# Mutating a nanobody against acylphosphatase

The target is acylphosphatase from a Chitinophagaceae bacterium.

Target sequence: MPTIHLLIKGKVQGVFYRATAKEVAQALDLKGWVKNTKDGHVESIVSGSEKALQQYIEWCRKGPEKAIVNSINVTSIQEEKFDDFKVIRG

Starting nanobody, numbered sequentially along the chain: QVQLVESGGGLVQAGGSLRLSCAASGRSLSLYHMGWFRQAPGKEREIVGAIHRLIDLTYYADSVRGRVTISRDYAQNTVYLQMNSLKPEDTAVYYCAADPRRRAKPSKRISSYDYWGQGTQVTVSS

Modelled complex:
């Protein structure tokens, strides 16, 4: 399955970004993870169909209601297998 | 809680089109999976379709598949039902409804929807 990496910058921590991203990923049958970075961003790796990945990216550009997304960097990466979608803490 | 008001119903000739609106107030639409239902005289209320609260993940009943589209506008806090190629069998009161639960996919079941509008009448004549 295609796999992408996302780095999401802005006011994106402490606004339920990770929890909402998990809900979106599960609705799209995507696998991978999402986490906060030490420098105040959100990072995600997701694997799934091209259509589902495109919908995930589109949602990530908006984020949840309280988020302010200033930029998003999306990179295709080496395919990786995941069993579920996880919120990573720390 | 969320209040829902449907509009856009009316009389239309068979083969015609109508767009129904469901204006939400009190709470943001982003909190709810949204459904459209209809009830013809003497029949049980049935699902027309549903849409996920955050993404364009939709379900449509077989009786309307290919003829209806659900969309929404978060800025207007409104969900729409576009109906095309209308048939006399589509004559019914149409309701929008909101499901507050965090389901992965929008529910097809009436019992999942806690909040309902008053309905708008659609009448399709030959």

All structures and binding outcomes here are computed predictions, and none comes from a measurement.

## Side chains of CDR2 and CDR3

What happens when the starting nanobody, the first baseline, is mutated from R to M at position 53?

The modelled interaction gets weaker. In the binder's CDR2 loop, R53 forms a salt bridge with E23 on a target helix. Methionine is long and flexible but uncharged, and the candidate cannot be placed on the target with confidence. The lost charge pair is the likely cause.

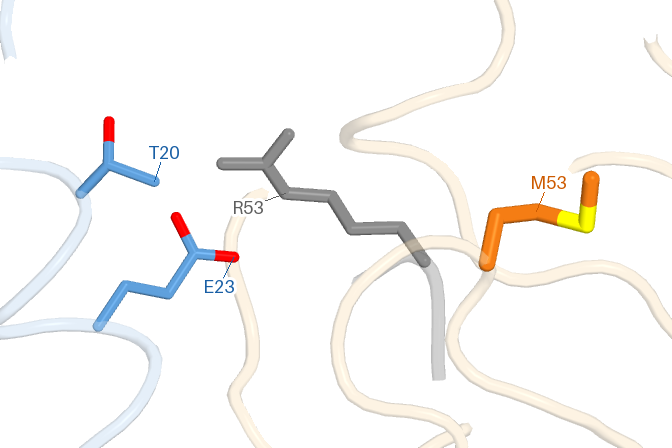
R to M at binder position 53, overlaid on the earlier pose near target T20 and E23, with the old side chain gray, the new one orange and target residues blue. These views use one predicted model apiece and draw its polar contacts as dashes; only those that persist from model to model count as bonds in the text.

How does the neighbouring mutation, L to F at position 54, fare?

It also weakens the modelled interaction. The binder's L54 rests against target V24, a pairing of two aliphatic side chains. Phenylalanine keeps the hydrophobic character, yet the binding position becomes uncertain, perhaps because a broad, rigid ring fits this spot poorly.

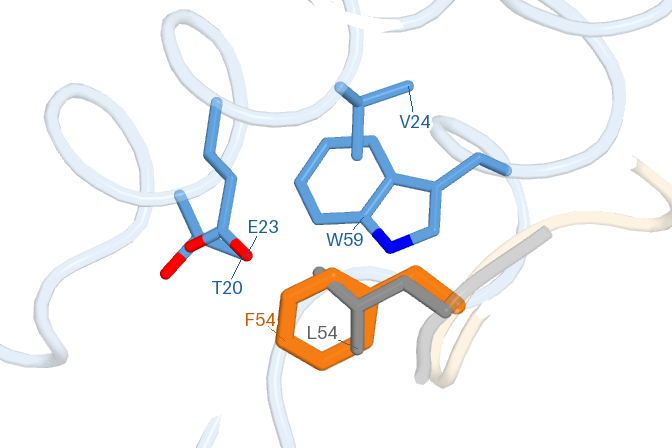
L to F at binder position 54, with target T20, E23, V24 and W59.

What does K to G at position 105, in CDR3, do?

The candidate has a weaker modelled interaction than the baseline. The binder's K105 only grazes target A27 and D29, but without it no reliable pose emerges. Glycine removes a positive charge near the acidic D29 and loosens the backbone, and either change could matter.

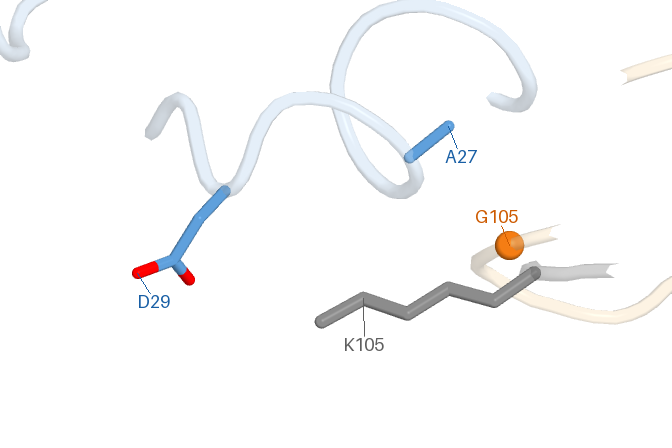
K to G at binder position 105, with target A27 and D29.

Back in CDR2, what is the effect of H to K at position 52?

The modelled interaction gets much weaker. The binder's H52 lies against the small methyl side chain of target A27, whereas the lysine candidate has no dependable placement. A longer side chain with a full positive charge may be hard to accommodate there, even with the target's acidic E23 nearby.

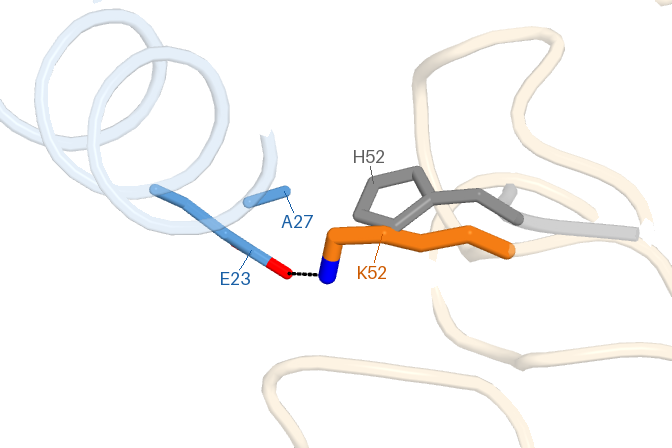
H to K at binder position 52, with target E23 and A27.

Does I to L at position 55 make a difference?

Yes, the modelled interaction weakens. The binder's I55 makes a hydrophobic contact with target L28, and with leucine the pose is in doubt. The two residues are isomers, but isoleucine branches closer to the backbone, which suggests that shape matters here as well as hydrophobicity.

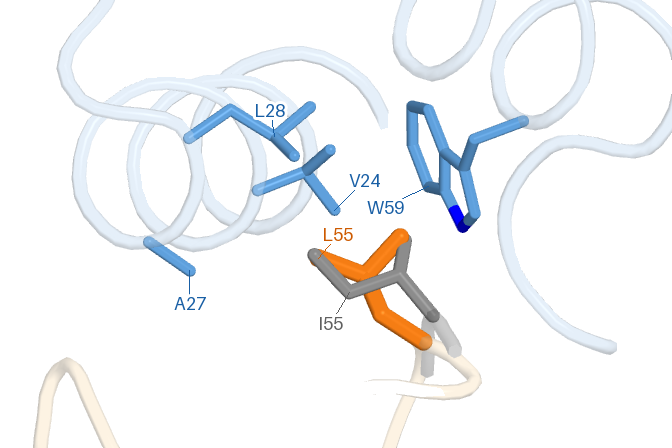
I to L at binder position 55, with target V24, A27, L28 and W59.

How does K to I at position 105 compare with the baseline?

Its modelled interaction is weaker. Lysine's light contact with target A27 and D29 gives way to an uncertain pose. Isoleucine supplies the bulk that glycine lacks, so the two results together point toward a need for lysine's charge or reach.

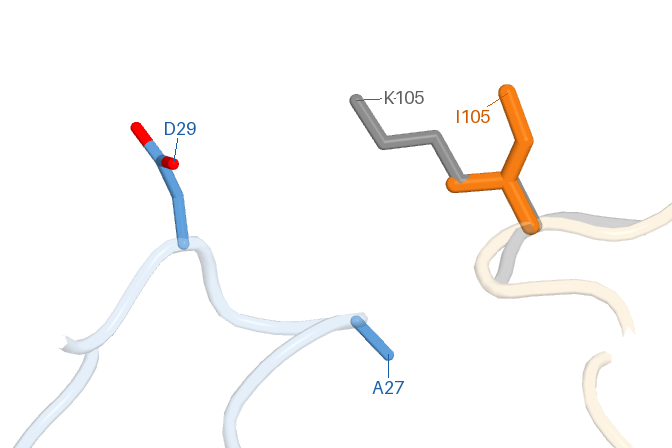
K to I at binder position 105, with target A27 and D29.

Elsewhere in CDR3, what follows from R to W at position 102?

A weaker modelled interaction follows. The binder's R102 just brushes target E23, and the tryptophan candidate settles into no clear position. Even a marginal arginine may help by keeping positive charge near that glutamate, although the bulk of the new ring could also be responsible.

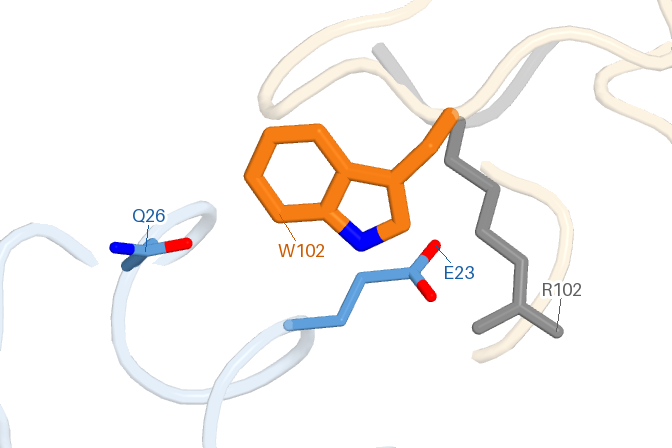
R to W at binder position 102, with target E23 and Q26.

What about M in place of I at position 55?

This time the modelled interaction is far weaker. Isoleucine sits against target L28, while methionine leaves the complex poorly defined. With two hydrophobic replacements now falling short, the site appears to prefer isoleucine's compact, branched shape.

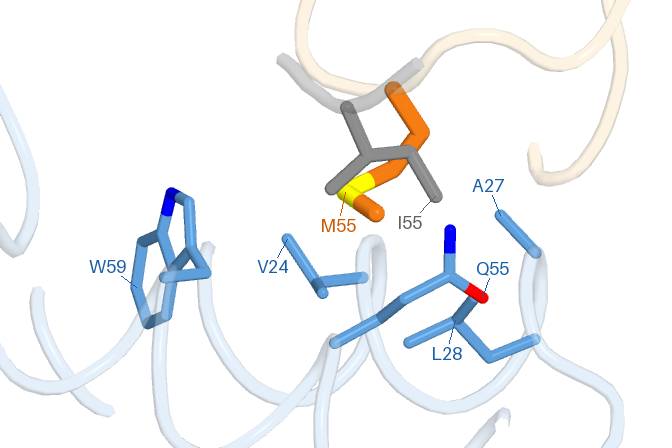
I to M at binder position 55, with target V24, A27, L28, Q55 and W59.

How does the design respond to L to F at position 57?

The modelled interaction loses strength. In CDR2, L57 leans on target A27, and the phenylalanine candidate cannot be positioned reliably. Alanine lets a partner come close to the helix backbone, so there may be little room for a larger ring.

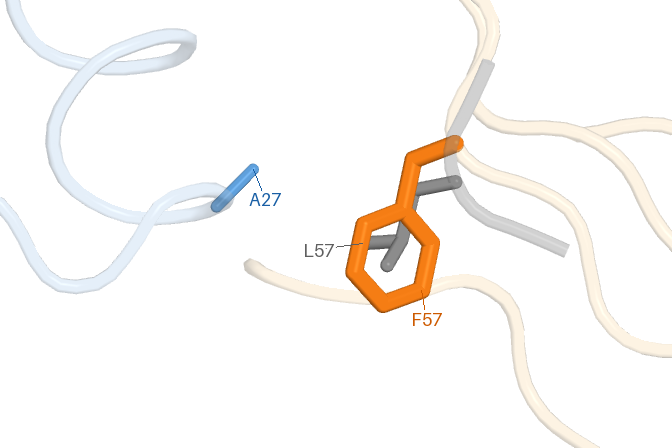
L to F at binder position 57, with target A27.

What is the result of R to Y at position 53?

The modelled interaction is weaker than the baseline's. Tyrosine can donate a hydrogen bond, but it cannot reproduce arginine's salt bridge with target E23, and the pose is uncertain. As with methionine, the missing positive charge is a plausible explanation.

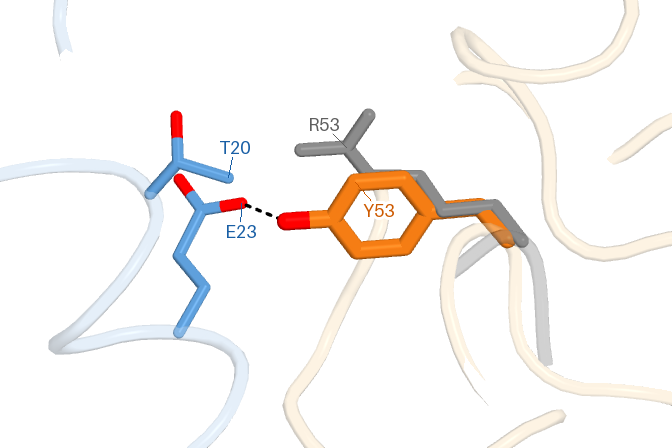
R to Y at binder position 53, with target T20 and E23.

## CDR1

What does S to T at position 28 of the binder do?

The modelled interaction stays about the same. The binder's S28 has no consistent contact with the target, and threonine, which adds a methyl group, only skims target E65. So faint a contact seems to count for little. The mutation is not kept, and the starting design remains the baseline.

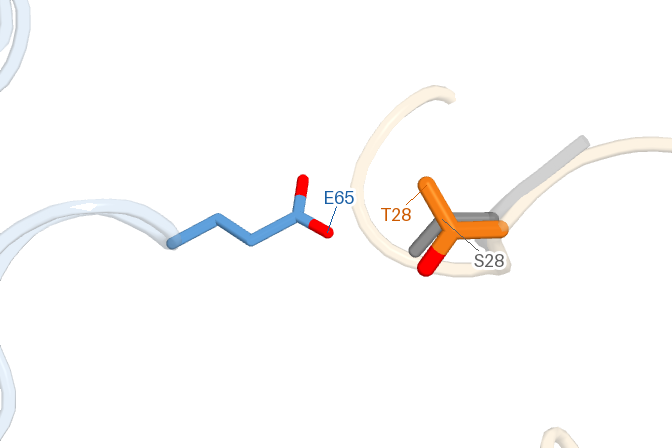
S to T at binder position 28, with target E65.

## The loops facing the target helix

How does H to Q at position 52 turn out?

The modelled interaction gets stronger. Glutamine keeps histidine's contact with target A27 and adds a hydrogen bond to E23. Elsewhere, the binder's L54 gains contacts with target T20 and E23, and its A104 with target Q26. A neutral amide may offer E23 a partner without lysine's length and charge, letting both loops settle against the helix. This candidate becomes the baseline.

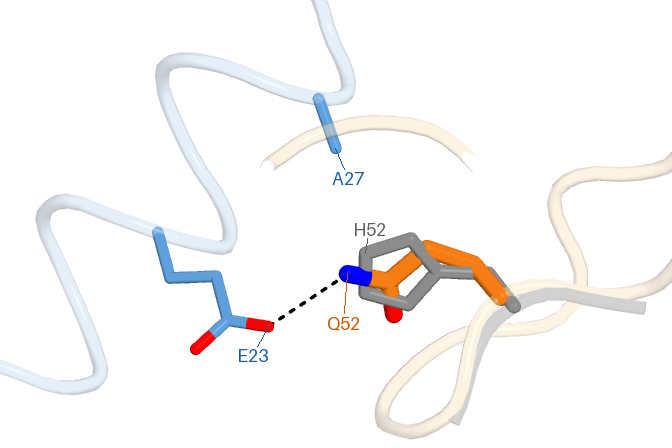
H to Q at binder position 52, with target E23 and A27.

With Q52 in place, what does K to E at position 105 do?

It makes the modelled interaction much weaker. In this baseline, the binder's K105 rests on target A27 and forms a salt bridge with D29, in the loop just past the helix. Glutamate holds no lasting contact with the target. Reversing the charge probably turns attraction to D29 into repulsion.

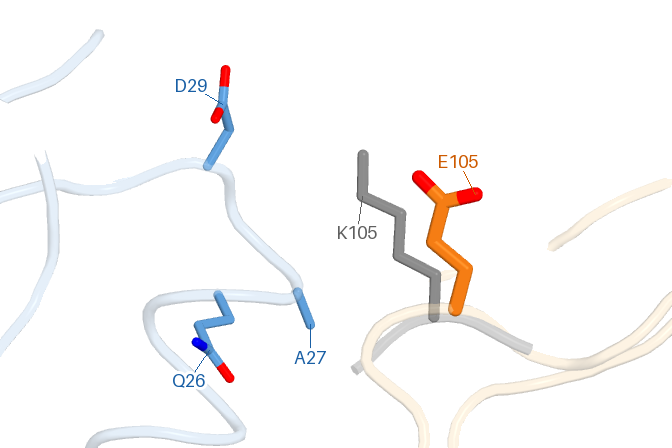
K to E at binder position 105, with target Q26, A27 and D29.

What happens when K to G at position 105 is tried on this baseline?

The modelled interaction weakens sharply. Glycine has no side chain to cover target A27 or pair with D29, and no trustworthy pose is found. The loss is larger than the same mutation causes in the starting design, consistent with lysine now having a full salt bridge to lose.

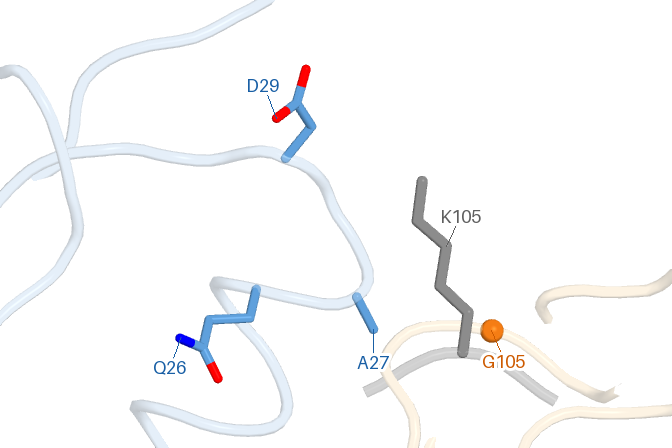
K to G at binder position 105, with target Q26, A27 and D29.

What comes of L to K at position 54?

The result is a far weaker modelled interaction. The binder's L54 now lies across target T20, E23 and V24, while the lysine candidate's placement is unresolved. Although E23 is acidic, this position seems to need nonpolar packing. Taken with the phenylalanine result, that suggests a preference for a medium-sized aliphatic side chain.

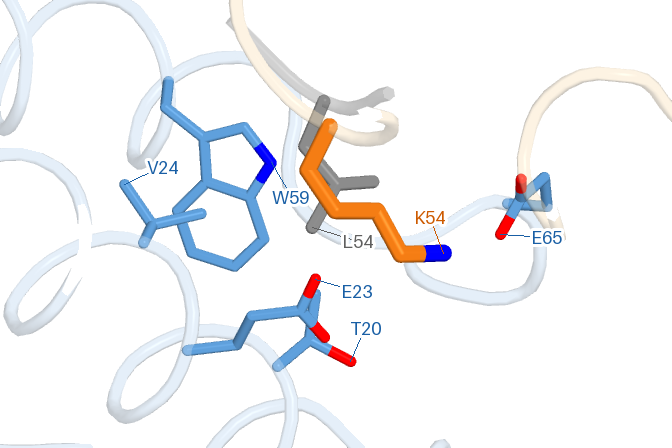
L to K at binder position 54, with target T20, E23, V24, W59 and E65.

## The first part of CDR3

How does R to H at position 101 affect the design?

The modelled interaction strengthens. Neither arginine nor histidine at this binder position makes a stable contact with the target, so the contacts do not explain the gain. A shorter, mostly neutral side chain might alter how CDR3 sits, but that is conjecture. H101 joins Q52 in the baseline.

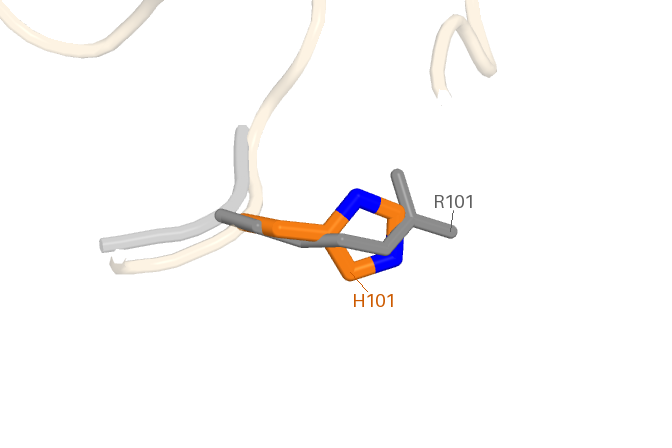
R to H at binder position 101, with no target residue near enough to draw.

What about D to E at position 99?

The modelled interaction gets stronger with this mutation. Glutamate keeps the negative charge and adds one methylene group, and like aspartate it has no persistent contact with the target. The binder's A104, however, gains a contact with target E23, which suggests an indirect adjustment of CDR3. E99 is carried forward with Q52 and H101.

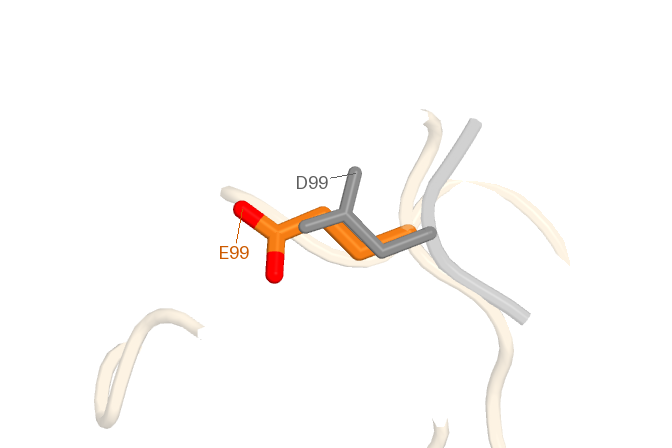
D to E at binder position 99, with no target residue near enough to draw.

## The tip of CDR2

On this baseline, what does R to D at position 53 do?

The modelled interaction becomes far weaker. The binder's R53 both lies against target E23 and forms a salt bridge with it, whereas the aspartate candidate has no well-defined pose. Aspartate is short and would be expected to repel E23. Every replacement tried here removes the positive charge, and reversing it gives the largest setback, though on a different baseline.

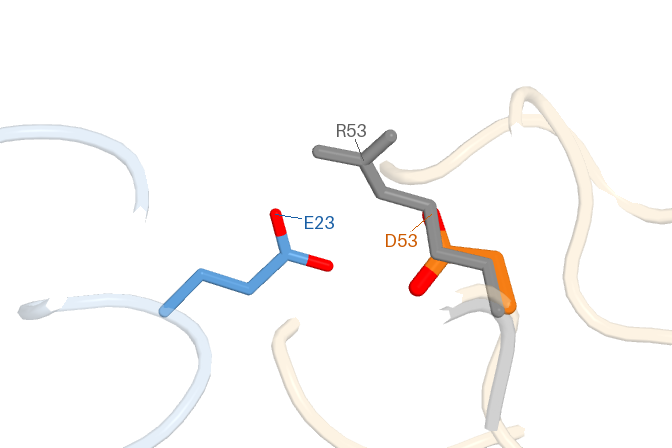
R to D at binder position 53, overlaid on the earlier pose beside target E23.

And how does I to E at position 55 fare?

It leaves the modelled interaction much weaker. In this baseline, the binder's I55 nestles against a hydrophobic patch formed by target V24, L28 and W59. With glutamate, the binding position is unclear. Burying a carboxylate against nonpolar groups is costly, and glutamate also lacks the shape that seems to matter here, so the baseline is unchanged.

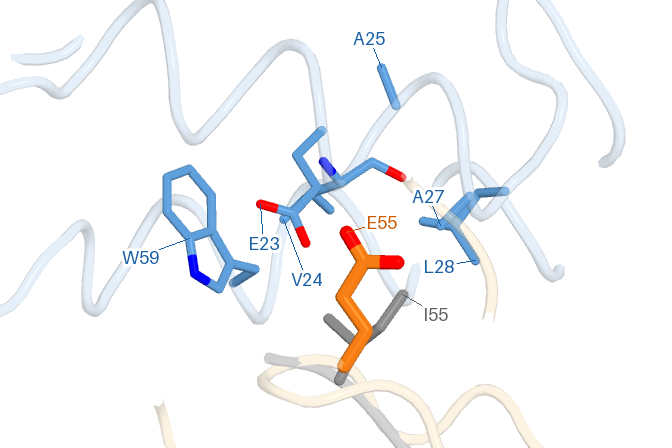
I to E at binder position 55, overlaid on the earlier pose with target E23, V24, A25, A27, L28 and W59.

## The resulting design and what the target favors

The best design overall carries H to Q at position 52, D to E at position 99 and R to H at position 101. Its modelled interaction is much stronger than the starting nanobody's, although the interface is predicted with only moderate confidence.

Final sequence: QVQLVESGGGLVQAGGSLRLSCAASGRSLSLYHMGWFRQAPGKEREIVGAIQRLIDLTYYADSVRGRVTISRDYAQNTVYLQMNSLKPEDTAVYYCAAEPHRRAKPSKRISSYDYWGQGTQVTVSS

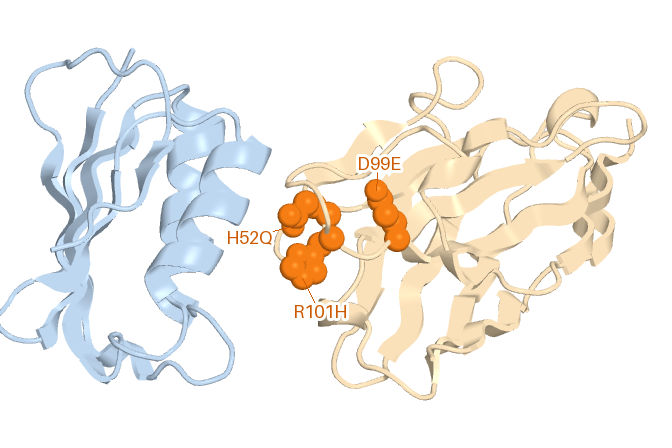
The whole final complex, with the target pale blue, the binder pale orange and the side chains that differ from the start as orange spheres.

The predictions favor a binder that covers the target's helical face from T20 to L28, with a positive partner for each of two acidic residues. The binder's R53 pairs with target E23, and its K105 pairs with D29 while resting on A27. At binder position 52, they favor a neutral glutamine that hydrogen-bonds to E23 and touches A27.

The packing comes largely from aliphatic binder residues: L54 on target T20, E23 and V24, I55 on V24, L28 and W59, L57 on A27, and the small A104 on E23, Q26 and A27. Away from direct contact, E99 and H101 are favored for reasons that remain uncertain.

The changes to avoid in the binder, according to the predictions, are removing or reversing the charge at 53 or 105, lysine at 52, a charged side chain at 54 or 55, and the aromatic replacements tried at 54, 57 and 102. At position 55, even leucine and methionine are predicted to bind more weakly than isoleucine, so the target appears to need a matching shape as well as matching chemistry.